Mutating a minibinder against a Paenibacillus AAA family ATPase

The target is an AAA family ATPase from Paenibacillus, possibly a single domain of it: MFNNLRSEIENFYTSTADFMFVDGYSGTGKSLFAMHICEDINRVTIINSAVLTNVPSSGSEKEFIISLLRKMDLNPLRKTTLELEAQLLLTISQYLILVIDDSQNLLISNRLILKHFSLLSRVVDQTNIKVLYMGTLPFQSHIESMNIANINRRSIHYSLIA

The starting minibinder is: MREEQMRRFRRLLEKAYATGSSEAVEEVKREFDAIMADPDLTKLEAQEFQRLQQQVGYEHEARQRQ

In silico complex, binder last:
Amino acid sequence: MFNNLRSEIENFYTSTADFMFVDGYSGTGKSLFAMHICEDINRVTIINSAVLTNVPSSGSEKEFIISLLRKMDLNPLRKTTLELEAQLLLTISQYLILVIDDSQNLLISNRLILKHFSLLSRVVDQTNIKVLYMGTLPFQSHIESMNIANINRRSIHYSLIA
Amino acid sequence: MREEQMRRFRRLLEKAYATGSSEAVEEVKREFDAIMADPDLTKLEAQEFQRLQQQVGYEHEARQRQ
């Protein structure tokens, strides 16, 4: 199951794509796999190259940025969303890959999805990072069906049940 | 082409893996920061420097298993 996904992630690293969207059934070990991918990369690099975070169930962009900064060992204090985004861009620019688990939490609304991709498009455009989303069904197919042109043209899509 | 920067960065990485010293690790970090600060560095080039870290790290692991 995960051998083909690992192979496709290797293709993602060398491609021009900025995003990769993965979904599969609940309970298939996606979160453990995401953790192992990040651990494997960080084990063999001196400068941390992978970071794993979650999409918060709240849908808050501010909470997403704060949570991500904490995964990079920062403790942001009483900052505006604009200040948090600036701190994120500075900090995440040294990473190769951002892995975002529980990505199905974006499916609360299409407005949240579009807001999230507005932020992450700025991140990938202003840094060197690639973004791997992992979520339960129907995350990947829902994002693909929205046909967001500036996202789909820059993306690889993978379903563990394909 | 960034060939000299790549060779220098590889040497610093190899030194850091070989010695394990905090001084050698800091030297890698300073060189990486200097490379990434170049306004002419392309995204593809930056990713190549990051992938070089992985390559050297895997090479080091392979040598440890001999």

Every structure and binding effect described here is a computed prediction rather than a measurement.

We begin with p.Tyr17Leu/p.Gln53Glu/p.Gln55Phe/p.Tyr58Gln, and predicted binding is weaker than for the starting sequence, our working design. The mutant has no reliable placement, so we can only ask what it gives up. Binder Tyr17 hydrogen-bonds to the backbone of target Val44, and binder Gln53 to the backbone of target Ile46 and Ile47. Leucine cannot make such a side-chain bond, and glutamate lacks glutamine's donor group, so either loss might matter.

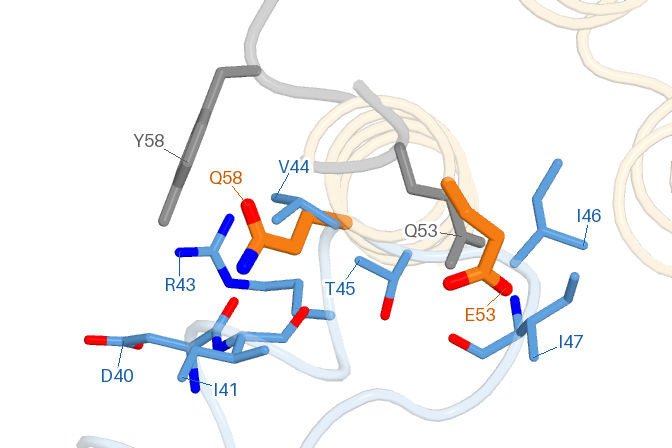
Here p.Gln53Glu/p.Tyr58Gln is overlaid on the earlier pose near target Val44 to Ile47, with old side chains gray, new ones orange and target residues blue. Here and below, any dashes link polar atoms that lie close in one sampled model; a bond that most other predictions lack is treated as absent in the text.

Next, p.Ala46Leu/p.Gln53Gly/p.Gly57Ala/p.Tyr58Leu also scores below the working design. Its position on the target is uncertain. Glycine removes the binder's Gln53 side chain altogether and tends to loosen a helix, while binder Tyr58, which rests on target Val44, is shortened. We cannot separate these effects.

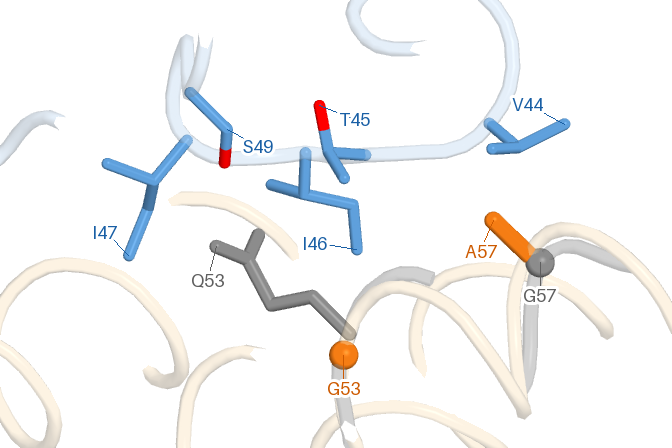
The p.Gln53Gly/p.Gly57Ala pair is superimposed on the earlier pose beside target Val44 to Ile47 and Ser49.

The mutant p.Val25Lys/p.Ala46Gln is predicted to be tolerated, with no real change, and we do not keep it. Binder Lys25 lies against target Ile46, which valine only grazed. Binder Gln46 trades alanine's contact with target Asn128 for a hydrogen bond to the Ser93 backbone, but binder Lys43 loses its salt bridge to target Asp18. Gains and losses may cancel.

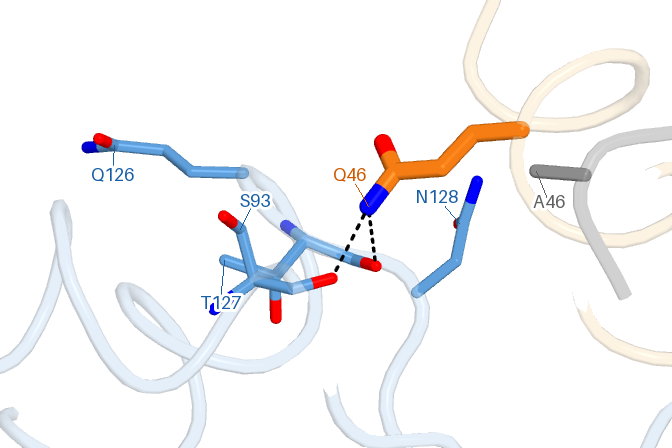
This view shows p.Ala46Gln with target Ser93, Gln126, Thr127 and Asn128.

With p.Tyr17Leu/p.Val28Phe, predicted binding is weaker. The model cannot settle on a pose. The binder again loses the Tyr17 hydroxyl, and a bulky ring replaces its Val28, which fits against target Ile46 and Ile47. Crowding there is a plausible contributor.

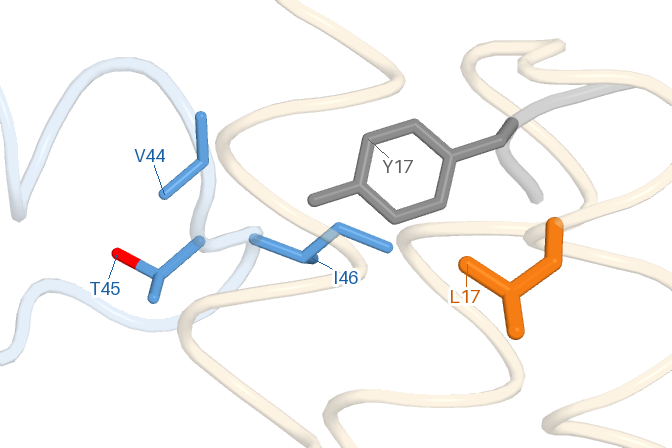
Laid over the earlier pose, p.Tyr17Leu appears with target Val44, Thr45 and Ile46.

The pair p.Leu13Thr/p.Arg51Gln is predicted to be damaging, and yields no dependable complex. Originally, binder Leu13 just brushes target Ile46, and binder Arg51 hydrogen-bonds to the backbone of target Tyr13. Both replacements are smaller and polar, so they may cover these hydrophobic target residues poorly.

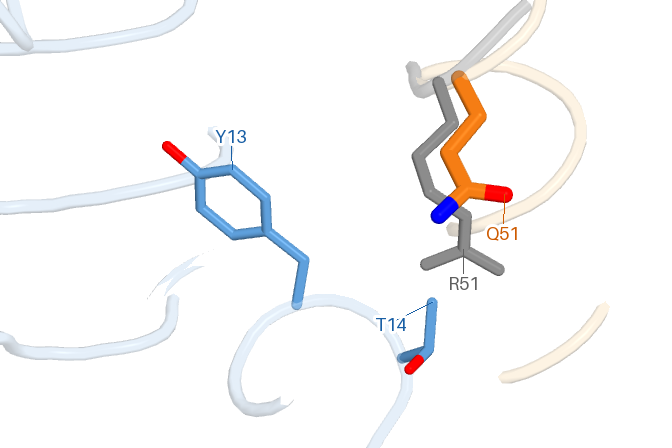
We see p.Arg51Gln placed on the earlier pose, next to target Tyr13 and Thr14.

Then p.Lys29Tyr/p.Ala46Pro scores below the working design. There is no trustworthy pose to inspect. Binder Lys29 has only a glancing contact with target Ile47 to lose, but binder Ala46 sits within the third helix, against target Asn128. Proline there could disturb the helix that supplies most of the interface.

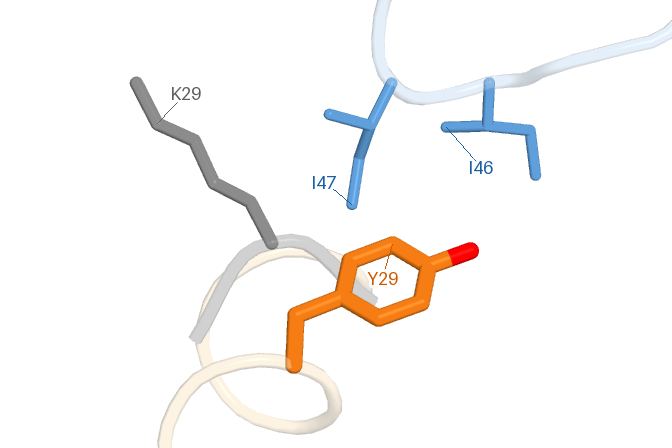
An overlay on the earlier pose shows p.Lys29Tyr by target Ile46 and Ile47.

For p.Ala16Ser/p.Tyr17Pro/p.Phe32Thr/p.Arg51Thr, predicted binding is weaker too, with the docking left unresolved. The binder loses two aromatic rings: Tyr17, which lies on target Ile46, and Phe32, which covers target Ile47 and Gln94. The proline may also distort its first helix.

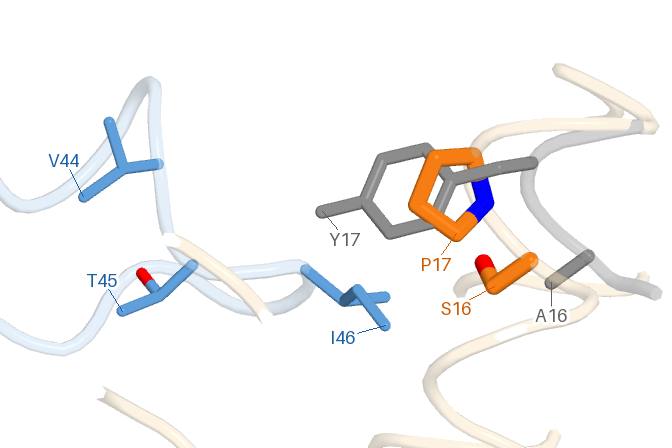
The mutations p.Ala16Ser/p.Tyr17Pro are drawn with target Val44, Thr45 and Ile46.

Now p.Gln50Ile/p.Gln54Asn scores far above the working design and takes its place. Binder Ile50 gives up glutamine's hydrogen bond to the target Gln94 backbone but still meets target Leu96, now as one hydrophobic side chain against another. Binder Gln54 simply rested on target Val44 and Thr45; the shorter asparagine hydrogen-bonds to target Tyr13 and the Ile41 backbone. Either mutation could account for the gain.

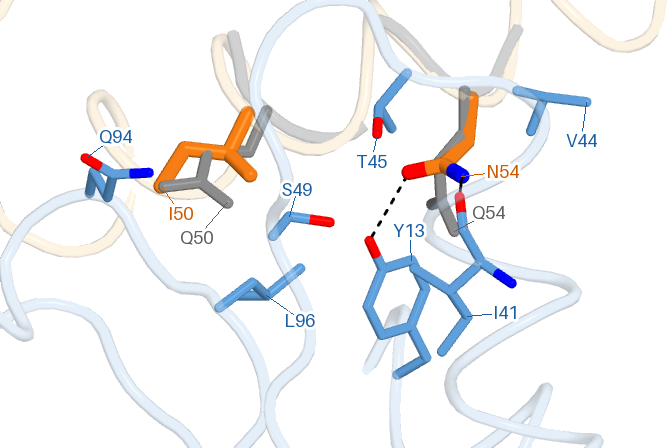
Target Tyr13, Ile41, Val44 and Leu96 are shown around p.Gln50Ile/p.Gln54Asn.

On this background, p.Ala16Asp/p.Lys29Leu/p.Gln47Ala/p.Ile50Val is predicted to be severely damaging. No convincing pose emerges. Binder Gln47 had touched target Leu96 and hydrogen-bonded to the Asn128 backbone, and trimming it together with binder Ile50 may leave Leu96 poorly covered. The mutant also puts a charge near hydrophobic target Ile46.

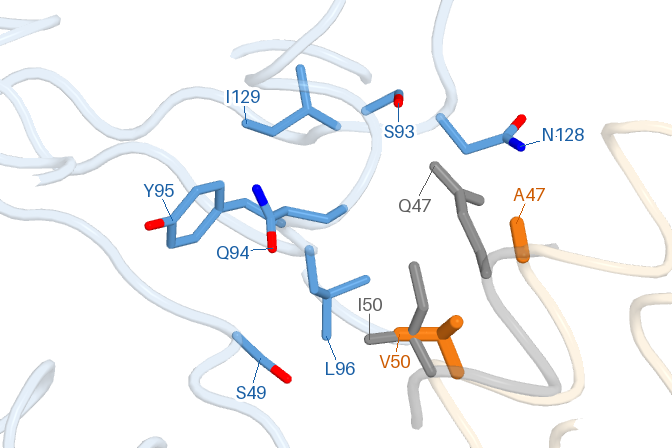
This close-up places p.Gln47Ala/p.Ile50Val among target Gln94, Leu96 and Asn128.

With p.Arg51Leu/p.Asn54Leu, predicted binding is stronger, and this becomes the working design. Binder Leu51 keeps arginine's contacts with target Tyr13 and Leu96, and binder Leu54 nestles against target Tyr13, Ile41 and Thr45. The hydrogen bonds of both old side chains disappear. I infer that burying this largely hydrophobic patch is worth more than those bonds.

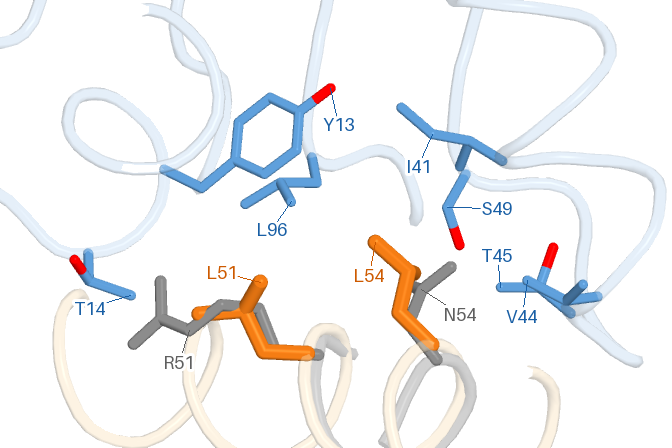
The view of p.Arg51Leu/p.Asn54Leu includes target Tyr13, Ile41, Thr45 and Leu96.

The mutant p.Leu13Ile/p.Val25Lys/p.Ala34Ser/p.Tyr58Arg is predicted to be advantageous, so all four mutations go forward into the working design. Binder Ile13 and Lys25 both lean on target Ile46, which their predecessors hardly reached. Binder Arg58 exchanges tyrosine's contact with target Val44 for a salt bridge to target Glu10, while binder Ser34 makes no lasting contact. Closer packing and charge pairing may both help.

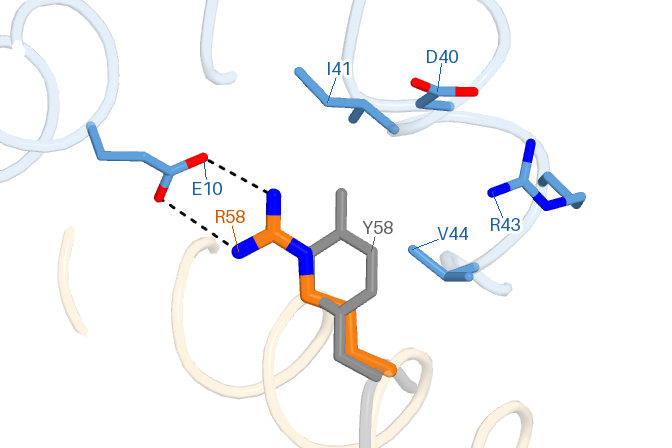
Here is p.Tyr58Arg with target Glu10, Arg43 and Val44.

Next, p.Gly57Ser/p.Arg58Val scores far below the working design. Binder Val58 cannot pair with target Glu10 and makes no stable contact. Binder Ser57 presses on target Val44, where glycine left room, and binder Ile13, Tyr17 and Gln53 stop packing against target Ile46. Both the missing charge and the added bulk are suspects.

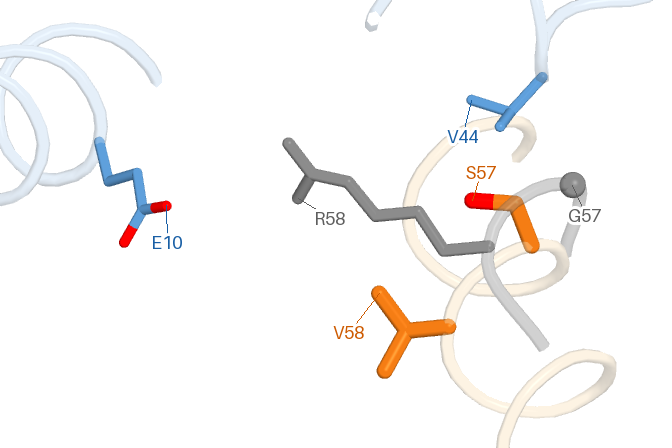
Target Glu10 and Val44 accompany p.Gly57Ser/p.Arg58Val.

Predicted binding is much weaker for p.Tyr17Leu/p.Lys25Val/p.Ile50Arg/p.Leu51Lys. The binder shifts on the target. Its Arg50 gains hydrogen bonds to the target backbone at Leu96 and Asn128, but its Lys51 leaves target Leu96 for Thr14, and its Leu17 lacks tyrosine's bond to target Val44. The new bonds apparently fail to compensate, perhaps because two charges now sit by a hydrophobic patch.

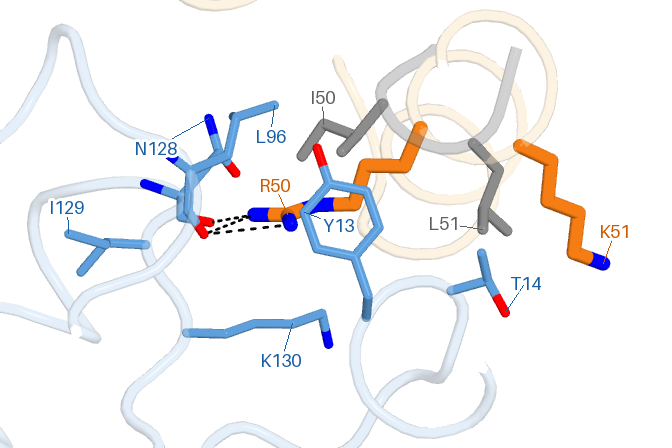
With the old binder laid onto the new pose, p.Ile50Arg/p.Leu51Lys appears near target Tyr13, Thr14, Leu96 and Asn128.

The pair p.Phe32Ala/p.Ala46Arg is predicted to be damaging. Binder Ala32 scarcely reaches target Ile47 and Gln94, which the ring had covered. Binder Arg46 extends to target Thr127 as well as Asn128, but binder Gln47 loses its hold on that asparagine, and binder Lys43 ends up near the like-charged target Arg154. Lost packing and repulsion could both contribute.

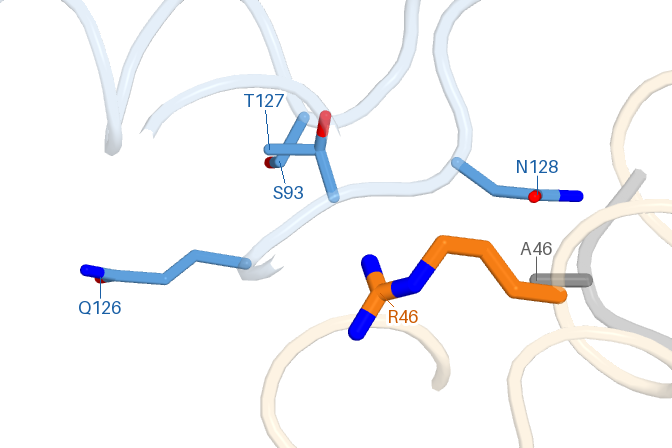
We see p.Ala46Arg beside target Ser93, Thr127 and Asn128.

For p.Leu51Val/p.Gln53Tyr/p.Leu54Ile/p.Arg58Trp, predicted binding is far weaker, and no pose is credible. The binder loses the Gln53 amide that bonds to the target's Ile46 to Ser49 loop, along with the salt bridge to target Glu10. Those losses obscure whether valine and isoleucine could stand in for the binder's leucines.

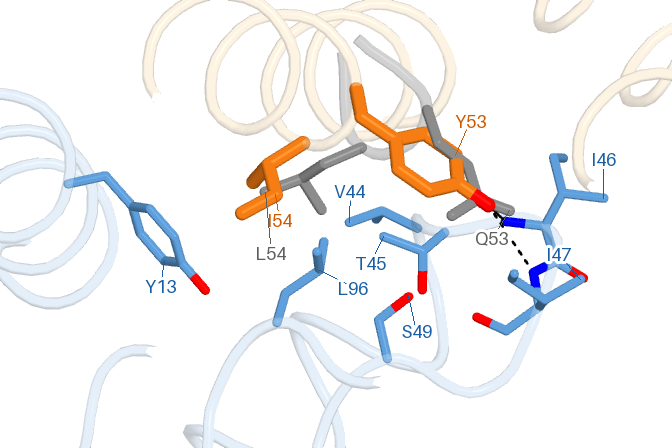
The mutations p.Gln53Tyr/p.Leu54Ile are shown with target Tyr13, Thr45, Ile46, Ile47 and Ser49.

The mutant p.Ile13Leu/p.Ala16Gln/p.Leu51Ser/p.Gln53Met scores well below the working design, a large drop. Binder Met53 still lies on target Thr45 and Ile47 but makes none of glutamine's hydrogen bonds, and binder Ser51 no longer reaches target Leu96. Binder Gln16 picks up target Ile46 as binder Leu13 recedes from it. The results suggest that matching glutamine's size is not enough, although the serine may share the blame.

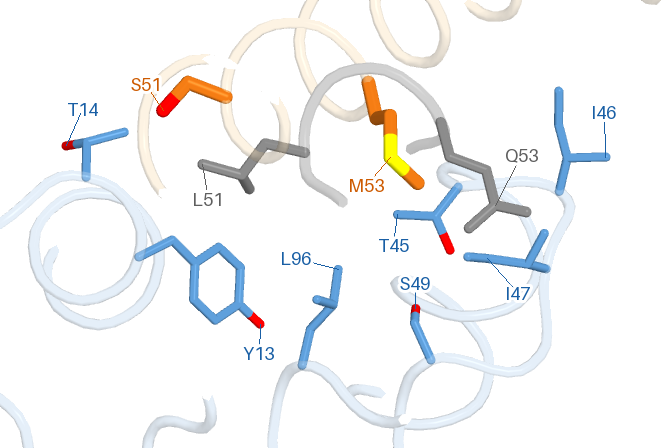
Target Thr14, Thr45, Ile47 and Leu96 surround p.Leu51Ser/p.Gln53Met.

With p.Phe32Ile/p.Lys43Arg, predicted binding is weaker. Binder Arg43 preserves lysine's salt bridge to target Asp18 and its bond to the Val124 backbone, and adds a bond to Thr127. Binder Ile32, however, loses target Ile47 and only skims Gln94. The missing ring looks the likelier cause, though it is not tested alone.

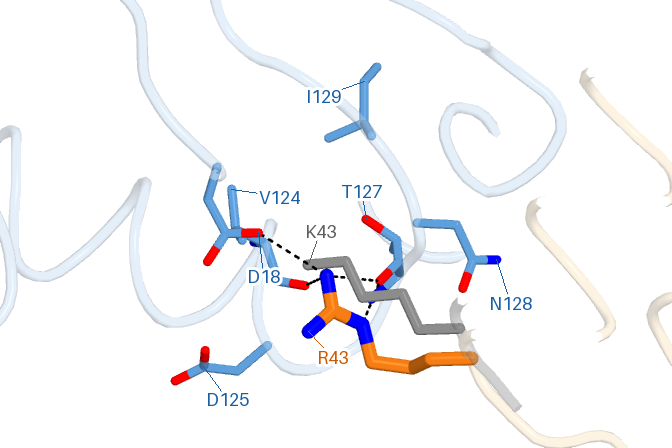
This view shows p.Lys43Arg with target Asp18, Val124, Thr127 and Asn128.

Then p.Ala16Leu/p.Lys43Arg/p.Leu44Gln/p.Ile50Leu is predicted to be strongly damaging. Yet binder Leu16 gains target Ile46, binder Leu50 stays on target Leu96, and binder Arg43 keeps the salt bridge while adding backbone bonds. Binder position 44 has no persistent target contact before or after. The contacts do not explain this result.

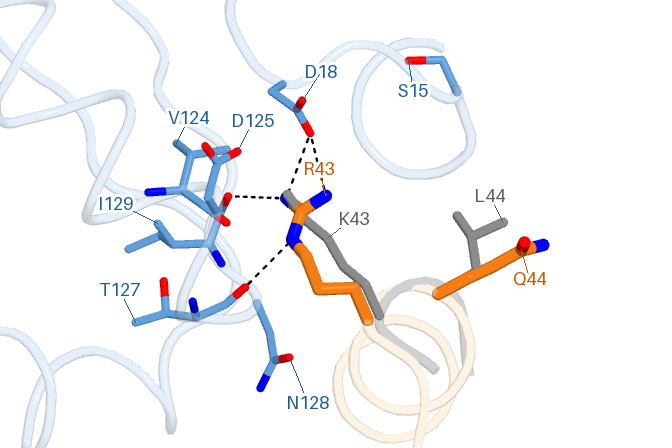
The pair p.Lys43Arg/p.Leu44Gln is drawn near target Asp18, Val124, Thr127 and Ile129.

The mutant p.Met36Leu/p.Ala46Val/p.Gln53Asp/p.Leu54Tyr scores below the working design. Binder Tyr54 spreads over target Tyr13, Ile41, Val44 and Thr45 and hydrogen-bonds to Glu10. Binder Asp53 retains the backbone bonds but loses target Ser49, binder Val46 loses target Asn128, and position 36 stays marginal. Those losses may outweigh the ring's wider reach.

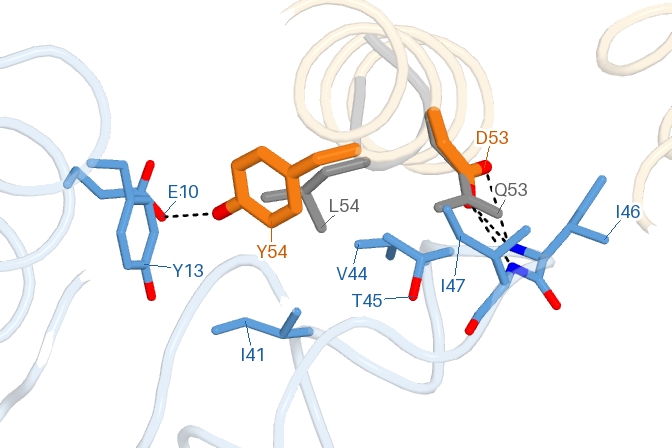
Here p.Gln53Asp/p.Leu54Tyr appears with target Glu10, Tyr13, Ile41 and Val44 to Ile47.

The best design overall is therefore the working design carrying p.Leu13Ile/p.Val25Lys/p.Ala34Ser/p.Gln50Ile/p.Arg51Leu/p.Gln54Leu/p.Tyr58Arg. Its predicted binding is far stronger than at the start, and its interface is modelled with confidence.

Its sequence is: MREEQMRRFRRLIEKAYATGSSEAKEEVKREFDSIMADPDLTKLEAQEFILLQLQVGREHEARQRQ

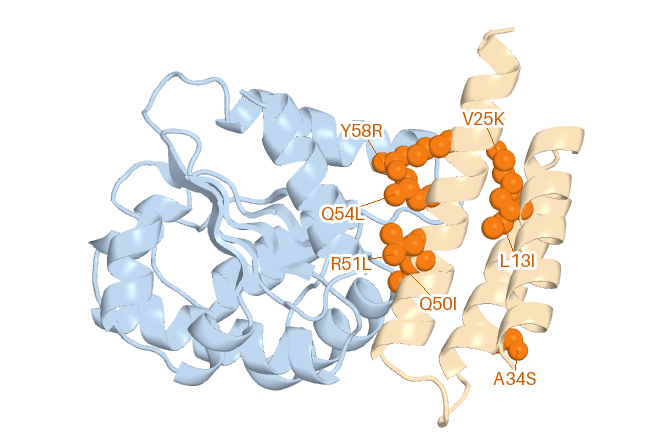
The whole final complex has the target in pale blue, the binder in pale orange and side chains that differ from the start as orange spheres.

So what does this target want? The predictions favor hydrophobic side chains along the binder's third helix, with Ile50 and Leu51 on target Leu96, and Leu54 on target Ile41 and Thr45. They also favor enclosing target Ile46 and Ile47 with binder Ile13, Tyr17, Val28 and Phe32, helped by the long side chains of Lys25 and Lys29.

Around that packing, the predictions favor well-placed polar groups. Binder Gln53 bonds to the target's Ile46 to Ser49 loop, binder Tyr17 to the Val44 backbone, and binder Gln47 to the Asn128 backbone. Charges pair binder Lys43 with target Asp18, binder Arg58 with target Glu10, and binder Glu61 with target Arg43.

They disfavor replacing binder Gln53, losing the rings at binder positions 17 and 32, putting charges at both 50 and 51, and placing proline in a helix. Small residues at binder positions 46 and 57 look the safer choice. Because the mutations always come in groups, each of these preferences is an inference, and extra contacts alone do not guarantee stronger predicted binding.